Researcher: The target is lysozyme from Candidatus Liberibacter solanacearum: MAITEQQADDLLKWDVSKCLSQVFTVSPILIHAGENRISAIGDFVFNFGIGRYRASALRKCVDAEDWVTASHEIRKWVFAGGKKLNGLVLRGEVEAELLLKN

The starting nanobody is: EVQLLESGGGEVQPGGSLRLSCAASGFTLSDYVNSWYRQAPGKQREWVSTILLDGVTFYAESVKGRFTISRDNAKNTLYLQMSSLRAEDTAVYYCATYPVRLLGGRFLFAGQYWGQGTLVTVKP

Co-folded model of the target and the binder:
Amino acid sequence: MAITEQQADDLLKWDVSKCLSQVFTVSPILIHAGENRISAIGDFVFNFGIGRYRASALRKCVDAEDWVTASHEIRKWVFAGGKKLNGLVLRGEVEAELLLKN
Amino acid sequence: EVQLLESGGGEVQPGGSLRLSCAASGFTLSDYVNSWYRQAPGKQREWVSTILLDGVTFYAESVKGRFTISRDNAKNTLYLQMSSLRAEDTAVYYCATYPVRLLGGRFLFAGQYWGQGTLVTVKP
């Protein structure tokens, strides 16, 4: 069964909403840290899962509002299955930039 | 033609209650993150409450237990039920919505829409 572009967009919105709920529960400071910082951490959790975020040095930096150190920590997440992936490197650079824009 | 229009503000005695409304047009509120903010005279705008697409709610510590955010999807309207009001709650209250989308596999908020505000005055 084919789905429309709108139906696919709607499914992505629900996945994003679940991701945001997890992020705000773990790091409530993000609720009002600005859209760029929310986007960065939301994107991170969407890619790596809330469990890895919760246990991470990144989360500690976010909770301390240390955005410079957070930008360095978020860049470190570049491996999947033991391999450094270019897509994850590019993801991390975008997320790090967003953490510093606010 | 995206628009958010707040209403329901007014003057109230301490301990009183008000219900604020935010009617949305040009988009569906439940597809986005919706929030209330407030700005008291001479102060920075501060966050009050947020409701997510799935209905999960968050509150600033200063309003927990006194304010309730809700959304009526059939009316495309966001609400803030305020009770046990105090003088420090005096402010212009704004609703805001955050379009959330993925661009090229990235999770981004793409701008904000704001209403023009409704004044709540809690008399001394």
């Amino acid at each position: 069964m084919a789905i429309t572009e709108q139906q696919a967009d709607d499914l992505l919105k629900w996945d994003v909403s679940k991701c945001l709920s997890q992020v705000f529960t773990v790091s409530p400071i993000l609720i009002h840290a600005g859209e760029n910082r929310i986007s960065a951490i939301g994107d991170f959790v969407f890619n790596f899962g809330i469990g890895r975020y919760r246990a991470s040095a990144l989360r500690k930096c976010v909770d301390a509002e240390d955005w410079v150190t957070a930008s360095h920590e978020i860049r470190k997440w570049v491996f999947a299955g033991g391999k450094k992936l270019n897509g994850l490197v590019l993801r991390g650079e975008v997320e790090a930039e967003l953490l510093l824009k606010n | 033609e995206v628009q958010l229009l707040e209403s329901g503000g007014g003057e109230v005695q301490p301990g009183g209650s008000l219900r604020l409304s935010c009617a949305a047009s040009g988009f569906t509120l439940s597809d986005y993150v919706n929030s209330w903010y407030r700005q008291a005279p001479g102060k920075q705008r501060e966050w009050v409450s947020t409701i997510l697409l799935d209905g999960v709610t968050f509150y600033a510590e200063s309003v927990k237990g006194r304010f309730t955010i809700s959304r009526d999807n059939a009316k495309n309207t966001l609400y803030l039920q305020m009770s046990s009001l105090r003088a420090e709650d005096t402010a212009v209250y704004y609703c805001a919505t955050y379009p959330v989308r993925l661009l090229g596999g990235r999770f981004l908020f793409a701008g904000q829409y704001w209403g023009q505000g409704t004044l709540v005055t809690v008399k001394p």

Modeller: All structures and binding effects here are computed estimates that await experimental confirmation.

Researcher: Numbering each chain sequentially, the first candidate changes binder aspartate 31 to lysine, leucine 53 to asparagine and valine 56 to tryptophan. Asp31 and Leu53 meet target Lys13, Leu53 also target Ser17, and Val56 grazes target Ser21. Is binding unaffected?

Modeller: No, predicted binding drops, and no reliable pose emerges. Lys31 may repel target Lys13, though its effect isn't isolated.

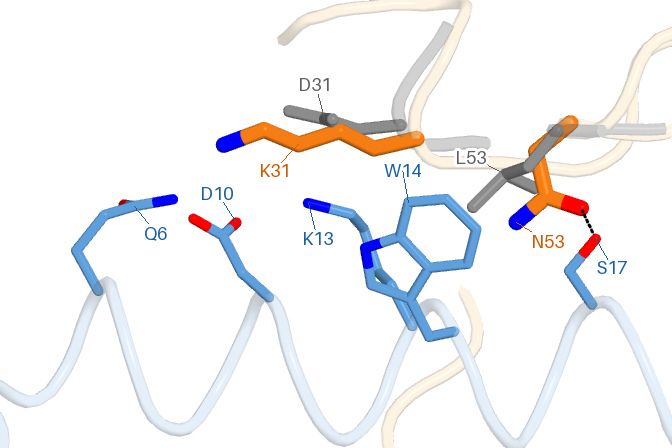
Leucine 53 to asparagine and aspartate 31 to lysine, old side chains gray and new orange, with target Lys13, Trp14 and Ser17 blue. Only one of the repeated predictions is pictured each time, with dashes for its possible hydrogen bonds; only those that persist from model to model count as bonds in the text.

Researcher: Would glycine 105 to asparagine and leucine 108 to histidine strengthen binding? Gly105 brushes target Asp43, and Leu108 target Ser39 and Leu98.

Modeller: No, predicted binding stays about the same. Both new side chains only skim the target, which may explain the tolerance.

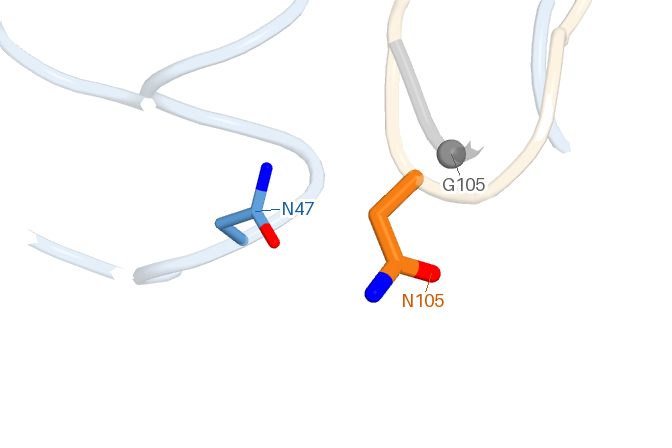
Glycine 105 to asparagine, with target Asn47.

Researcher: Would valine 33 to tyrosine and valine 56 to isoleucine disrupt binding? The valines lightly touch target Leu20 and Ser21, respectively.

Modeller: Yes, modelled binding weakens, without a dependable pose. Tyrosine may be too bulky here.

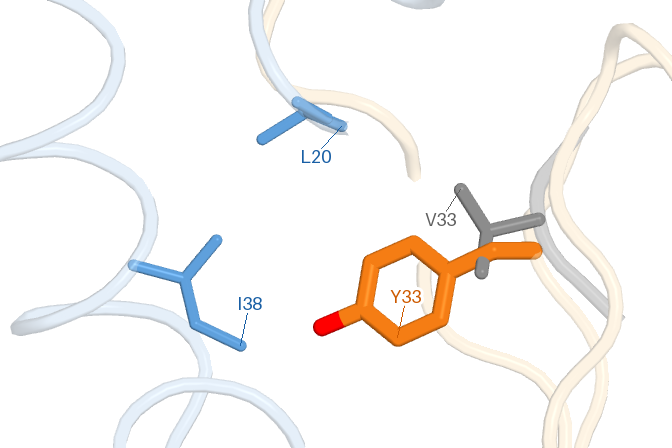
Valine 33 to tyrosine, with target Leu20 and Ile38.

Researcher: Take valine 33 to methionine, near target Leu20, and leucine 53 to valine, against target Lys13 and Ser17. Does this retain, exceed or fall short of the starting binding?

Modeller: It exceeds it in the predictions and becomes the working design. Met33 reaches target Phe24, while Val53's backbone and binder Asp54 gain hydrogen bonds to target Ser17. Flexible methionine may fill a hydrophobic gap while the smaller valine lets CDR2 settle.

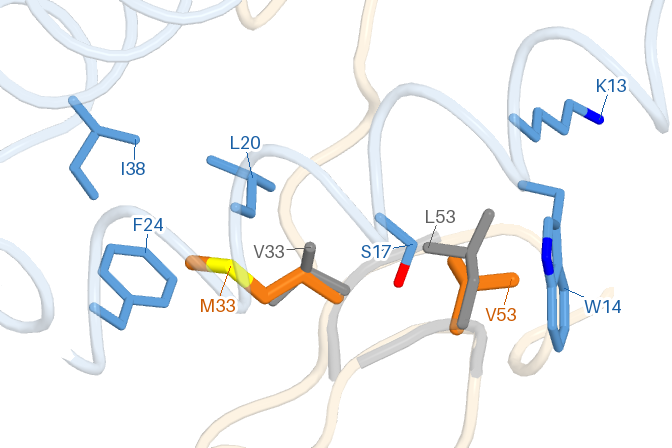
Leucine 53 to valine and valine 33 to methionine, with target Ser17, Leu20 and Phe24.

Researcher: Is binding unaffected by phenylalanine 58 to leucine and leucine 108 to isoleucine? Phe58 rests on target Phe24 and Ile31; Leu108 grazes target Ser39.

Modeller: No, it is predicted to drop. Leu58 keeps target Ile31 but loses Phe24, suggesting that the aromatic ring bridges them.

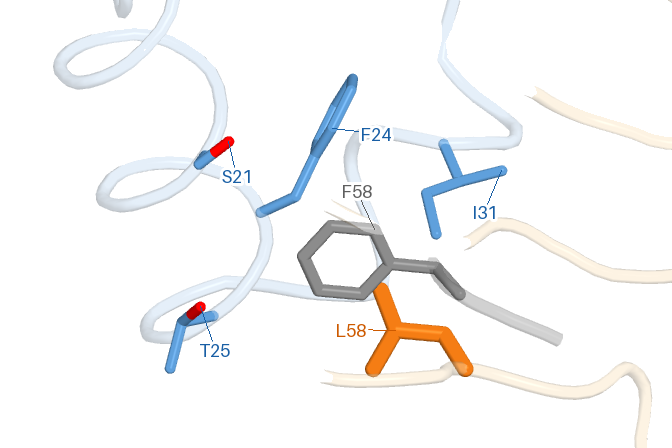
Phenylalanine 58 to leucine, with target Phe24 and Ile31.

Researcher: Would aspartate 54 to glutamine, glycine 111 to lysine and glutamine 112 to glutamate strengthen binding? Asp54 meets target Trp14 and hydrogen-bonds to Ser17. Gly111's backbone bonds to target Glu35, which Gln112 brushes.

Modeller: No, computed binding is about level. Gln54 keeps both partners, while positions 111 and 112 lose contacts that apparently matter little here.

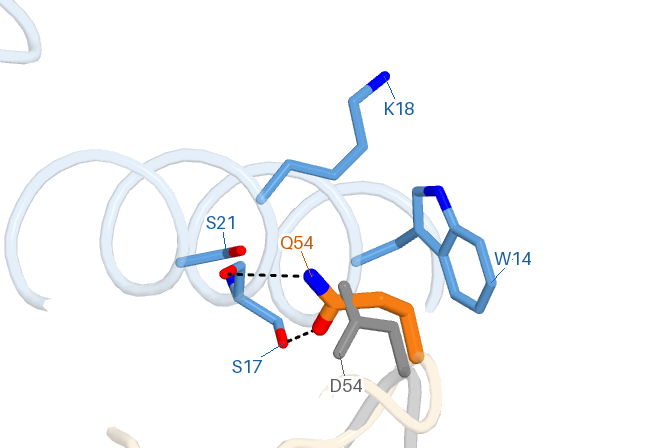
Aspartate 54 to glutamine, with target Trp14 and Ser17.

Researcher: Would aspartate 54 to serine and phenylalanine 107 to threonine disrupt binding? Asp54 holds target Trp14 and Ser17; Phe107 nestles among target Val16, Leu20, Ser39, Gly42 and Asp43.

Modeller: Yes, severely, with no credible pose predicted. Threonine probably cannot fill the ring's pocket, though Ser54 may contribute.

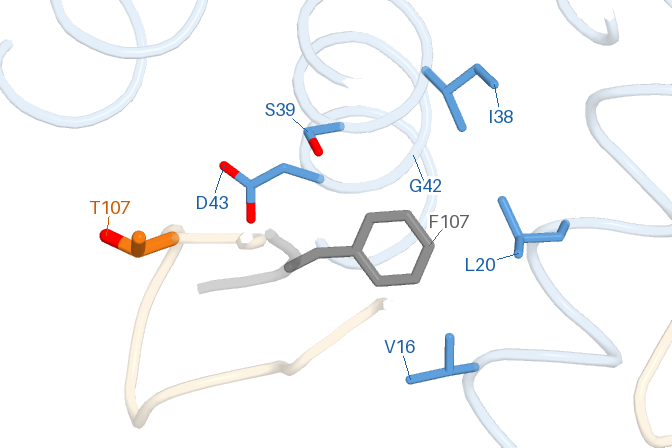
Phenylalanine 107 to threonine, overlaid on the earlier pose, with target Val16, Leu20 and Gly42.

Researcher: How do methionine 33 to tyrosine and threonine 50 to leucine compare with the working design? Met33 contacts target Phe24; Thr50 skims target Ile31.

Modeller: Predicted binding falls short, and the pose is uncertain. Both Tyr33 candidates suffer, which suggests crowding, but neither isolates it.

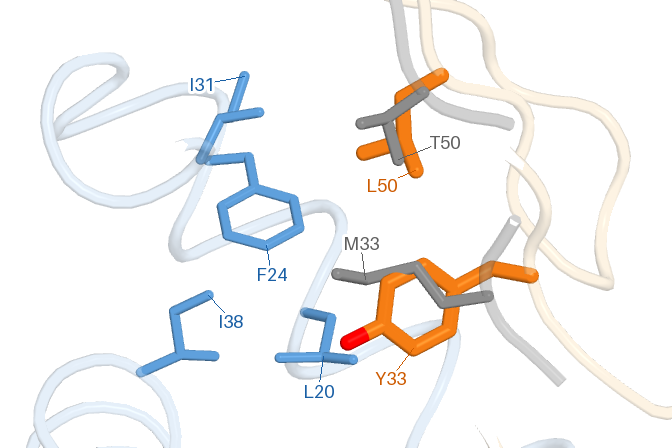
Methionine 33 to tyrosine and threonine 50 to leucine, with target Phe24 and Ile31.

Researcher: Would aspartate 54 to asparagine, at target Trp14 and Ser17, and glutamine 112 to serine, bordering target Glu35, leave binding unaffected?

Modeller: No, predicted binding rises, and both carry forward. Asn54 keeps aspartate's contacts without its charge, Ser112 grazes target Glu35, and binder Gly111 loses its bond there. These contacts don't explain the gain.

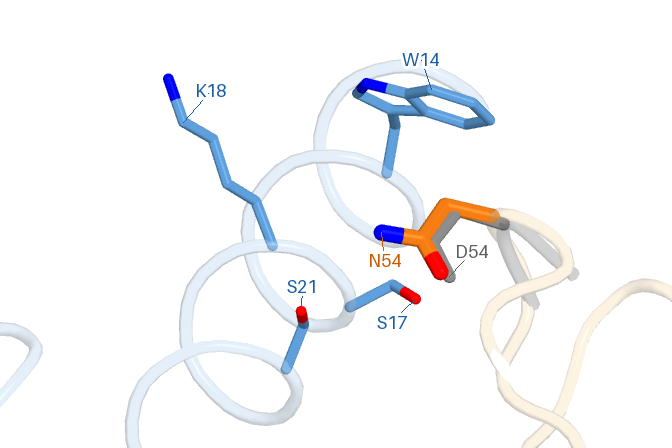
Aspartate 54 to asparagine, with target Trp14 and Ser17.

Researcher: Would binding strengthen with glycine 105 to threonine, arginine 106 to histidine and serine 112 to glutamine? Arg106 lies against target Arg91 and Val94; the others brush target Asp43 and Glu35, respectively.

Modeller: No, it is expected to weaken. His106 meets target Asp43 instead, perhaps lacking arginine's reach. Reverting position 112 may also cost something.

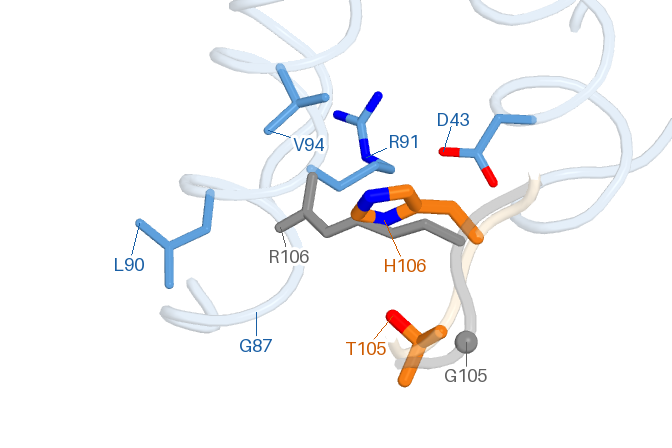
Arginine 106 to histidine and glycine 105 to threonine, with target Asp43, Arg91 and Val94.

Researcher: Would tyrosine 32 to glycine and leucine 52 to asparagine disrupt binding? Tyr32 touches target Lys13; Leu52 covers target Leu20, Ser21 and Phe24.

Modeller: Yes, predicted binding falls sharply, leaving no trustworthy pose. Asparagine probably suits that largely hydrophobic patch poorly, and glycine may loosen CDR1.

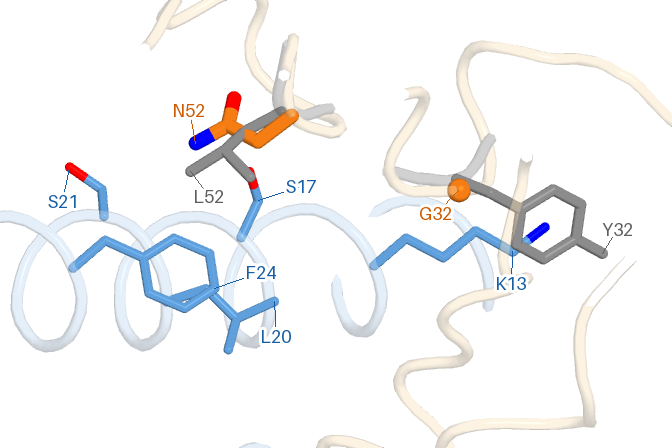
Leucine 52 to asparagine and tyrosine 32 to glycine, overlaid on the earlier pose, with target Lys13, Leu20 and Phe24.

Researcher: Consider tyrosine 98 to serine, proline 99 to leucine and leucine 103 to isoleucine, at positions without steady target contact. Does binding match, exceed or trail the working design's?

Modeller: Modelled binding exceeds it, so all three stay. Ser98 only grazes target Glu35, but binder Arg101 gains a salt bridge to target Asp9, and binder Val56 and Val100 meet target Ser21 and Leu20, respectively. Although other contacts lapse, CDR3 may adopt a better-fitting shape.

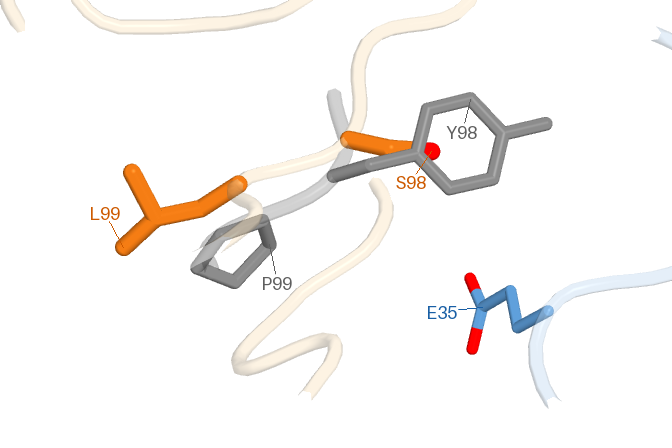
Tyrosine 98 to serine and proline 99 to leucine, with target Glu35.

Researcher: Is binding unchanged by methionine 33 to isoleucine and leucine 102 to isoleucine? The originals contact target Phe24 and Phe46, respectively.

Modeller: No, computed binding drops. Ile102 keeps target Phe46 and adds Val16, but Ile33 misses target Phe24, and binder Phe107 loses its backbone bond to target Asp43. Branching near the backbone may fit less well.

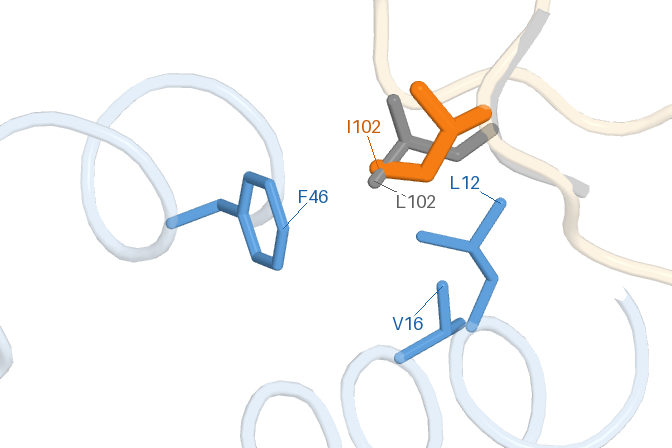
Leucine 102 to isoleucine, with target Val16 and Phe46.

Researcher: Would asparagine 54 to leucine and phenylalanine 58 to tyrosine strengthen binding? Asn54 hydrogen-bonds to target Ser17; Phe58 spans target Ser21, Phe24, Thr25 and Ile31.

Modeller: No, predicted binding weakens greatly. Tyr58 adds hydrogen bonds to target Ser21 and Thr25, but binder positions 53 and 54 lose theirs to target Ser17. Losing that polar anchor plausibly outweighs the additions.

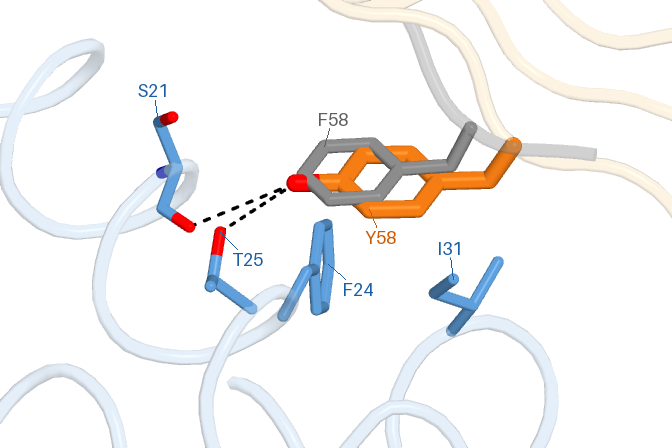
Phenylalanine 58 to tyrosine, with target Ser21, Phe24 and Thr25.

Researcher: Would aspartate 31 to tyrosine, leucine 52 to tyrosine and arginine 101 to tyrosine disrupt binding? Asp31 and Arg101 form salt bridges with target Lys13 and Asp9; Leu52 covers target Leu20, Ser21 and Phe24.

Modeller: Yes, heavily, and no convincing pose is predicted. Tyrosines cannot form those bridges, and Tyr52 may crowd its patch.

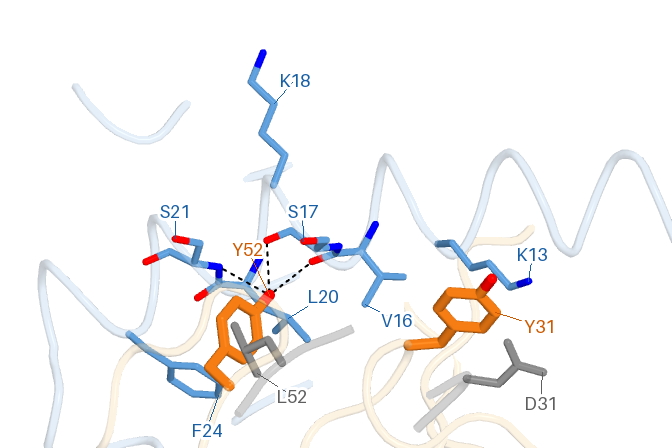
Leucine 52 to tyrosine and aspartate 31 to tyrosine, with target Lys13, Leu20 and Phe24.

Researcher: How do methionine 33 to isoleucine, valine 53 to methionine and phenylalanine 58 to methionine compare with the working design? Met33 and Phe58 share target Phe24; Val53 meets target Lys13 and Ser17.

Modeller: Predicted binding falls far short. Ile33 shifts to target Leu20, Met53 reaches target Val16, and Met58 keeps only target Phe24. The ring's lost coverage may matter, as may the loss of binder Arg101's salt bridge.

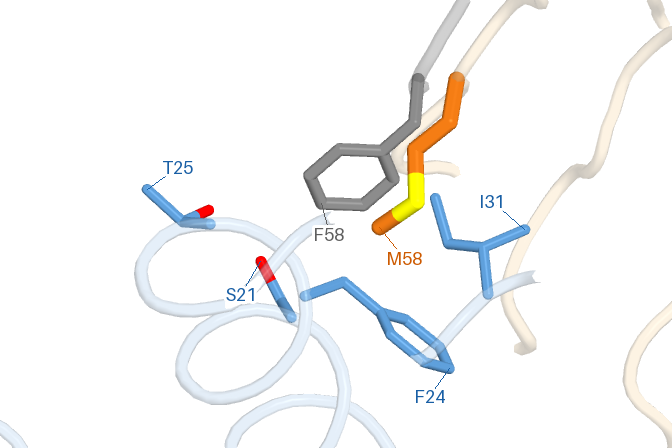
Phenylalanine 58 to methionine, with target Phe24 and Ile31.

Researcher: Would asparagine 34 to alanine, leucine 108 to isoleucine and glycine 111 to alanine leave binding unaffected? Only Leu108 even grazes the target, at Ser39.

Modeller: No, computed binding rises, and all three are kept. None makes steady contact, and binder Met33 leaves target Phe24, so contacts don't explain it. The alanines might stabilize the binder's own shape.

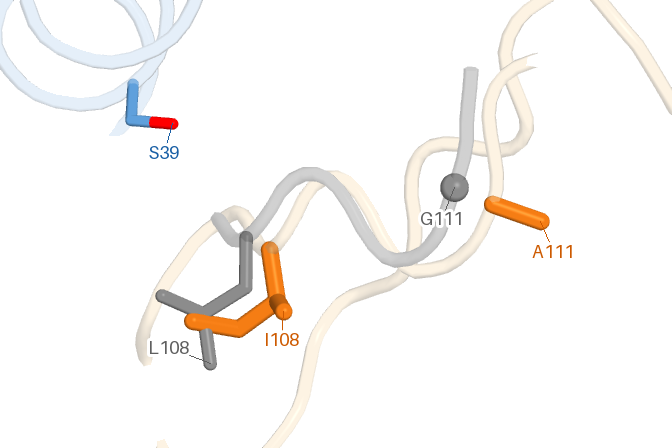
Leucine 108 to isoleucine and glycine 111 to alanine, with target Ser39.

Researcher: Would leucine 102 to glutamine, glycine 105 to aspartate and phenylalanine 109 to threonine strengthen binding? Leu102 meets target Phe46, Gly105 skims target Asp43, and Phe109 covers target Glu35 and Ile38.

Modeller: No, it is predicted to weaken sharply. Thr109 loses target Ile38, and hydrogen bonds to target Asp43 and Glu35 disappear. Reduced hydrophobic cover and repulsion between Asp105 and target Asp43 could both contribute.

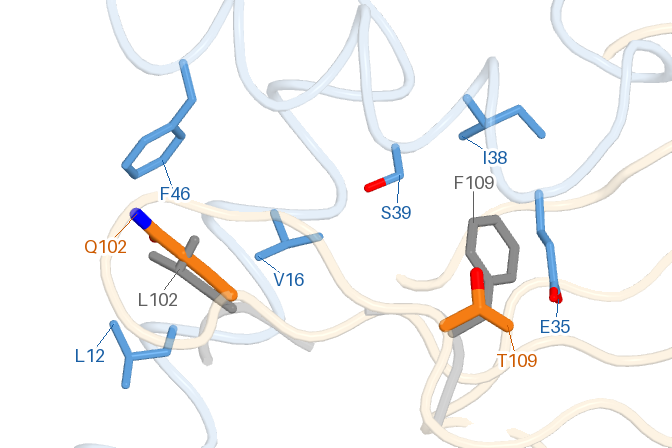
Phenylalanine 109 to threonine and leucine 102 to glutamine, with target Glu35, Ile38 and Phe46.

Researcher: Would aspartate 31 to threonine, serine 98 to asparagine and arginine 106 to lysine disrupt binding? Asp31 pairs with target Lys13, Ser98 brushes target Glu35, and Arg106 rests on target Val94.

Modeller: Yes, modelled binding declines. Thr31 loses the salt bridge and Lys106 only skims target Asp43 and Val94; either could be responsible.

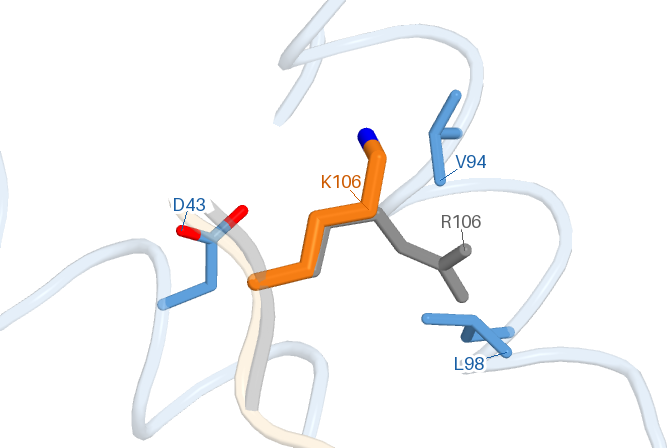
Arginine 106 to lysine, with target Asp43 and Val94.

Researcher: Which design is best overall?

Modeller: The working design that gains Ala34, Ile108 and Ala111 has a confident modelled interface and far better predicted binding than the start: EVQLLESGGGEVQPGGSLRLSCAASGFTLSDYMASWYRQAPGKQREWVSTILVNGVTFYAESVKGRFTISRDNAKNTLYLQMSSLRAEDTAVYYCATSLVRLIGGRFIFAASYWGQGTLVTVKP

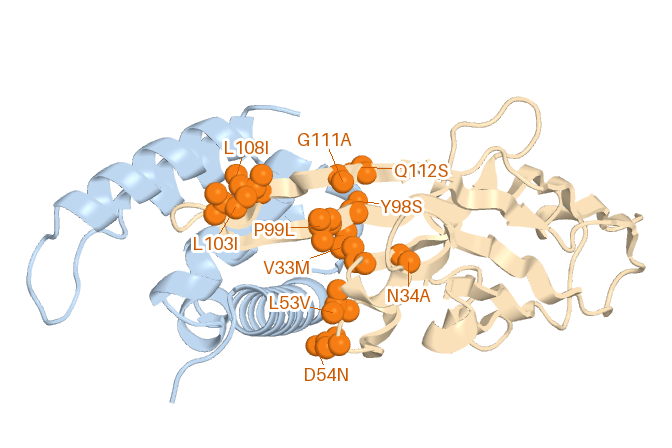
The final complex, target pale blue and binder pale orange, with side chains that differ from the start as orange spheres.

Researcher: What does this target want from a binder?

Modeller: The predictions favor hydrophobic cover of its helices: aromatic Phe107 among target Val16, Leu20 and Gly42, Phe109 on target Ile38, Phe58 across target Phe24 and Ile31, and aliphatic Leu52 on target Leu20 and Phe24. Around these, they favor compact Val53 and hydrogen-bonding Asn54 at target Ser17, Asp31 and Arg101 opposite target Lys13 and Asp9, and long Arg106 reaching target Val94.

They disfavor removing those rings or salt bridges, tyrosine or isoleucine at binder position 33, asparagine or tyrosine at 52, and leucine at 54. They also reward some changes at loop positions with little target contact. Because every candidate combines replacements, each single-position preference remains an inference.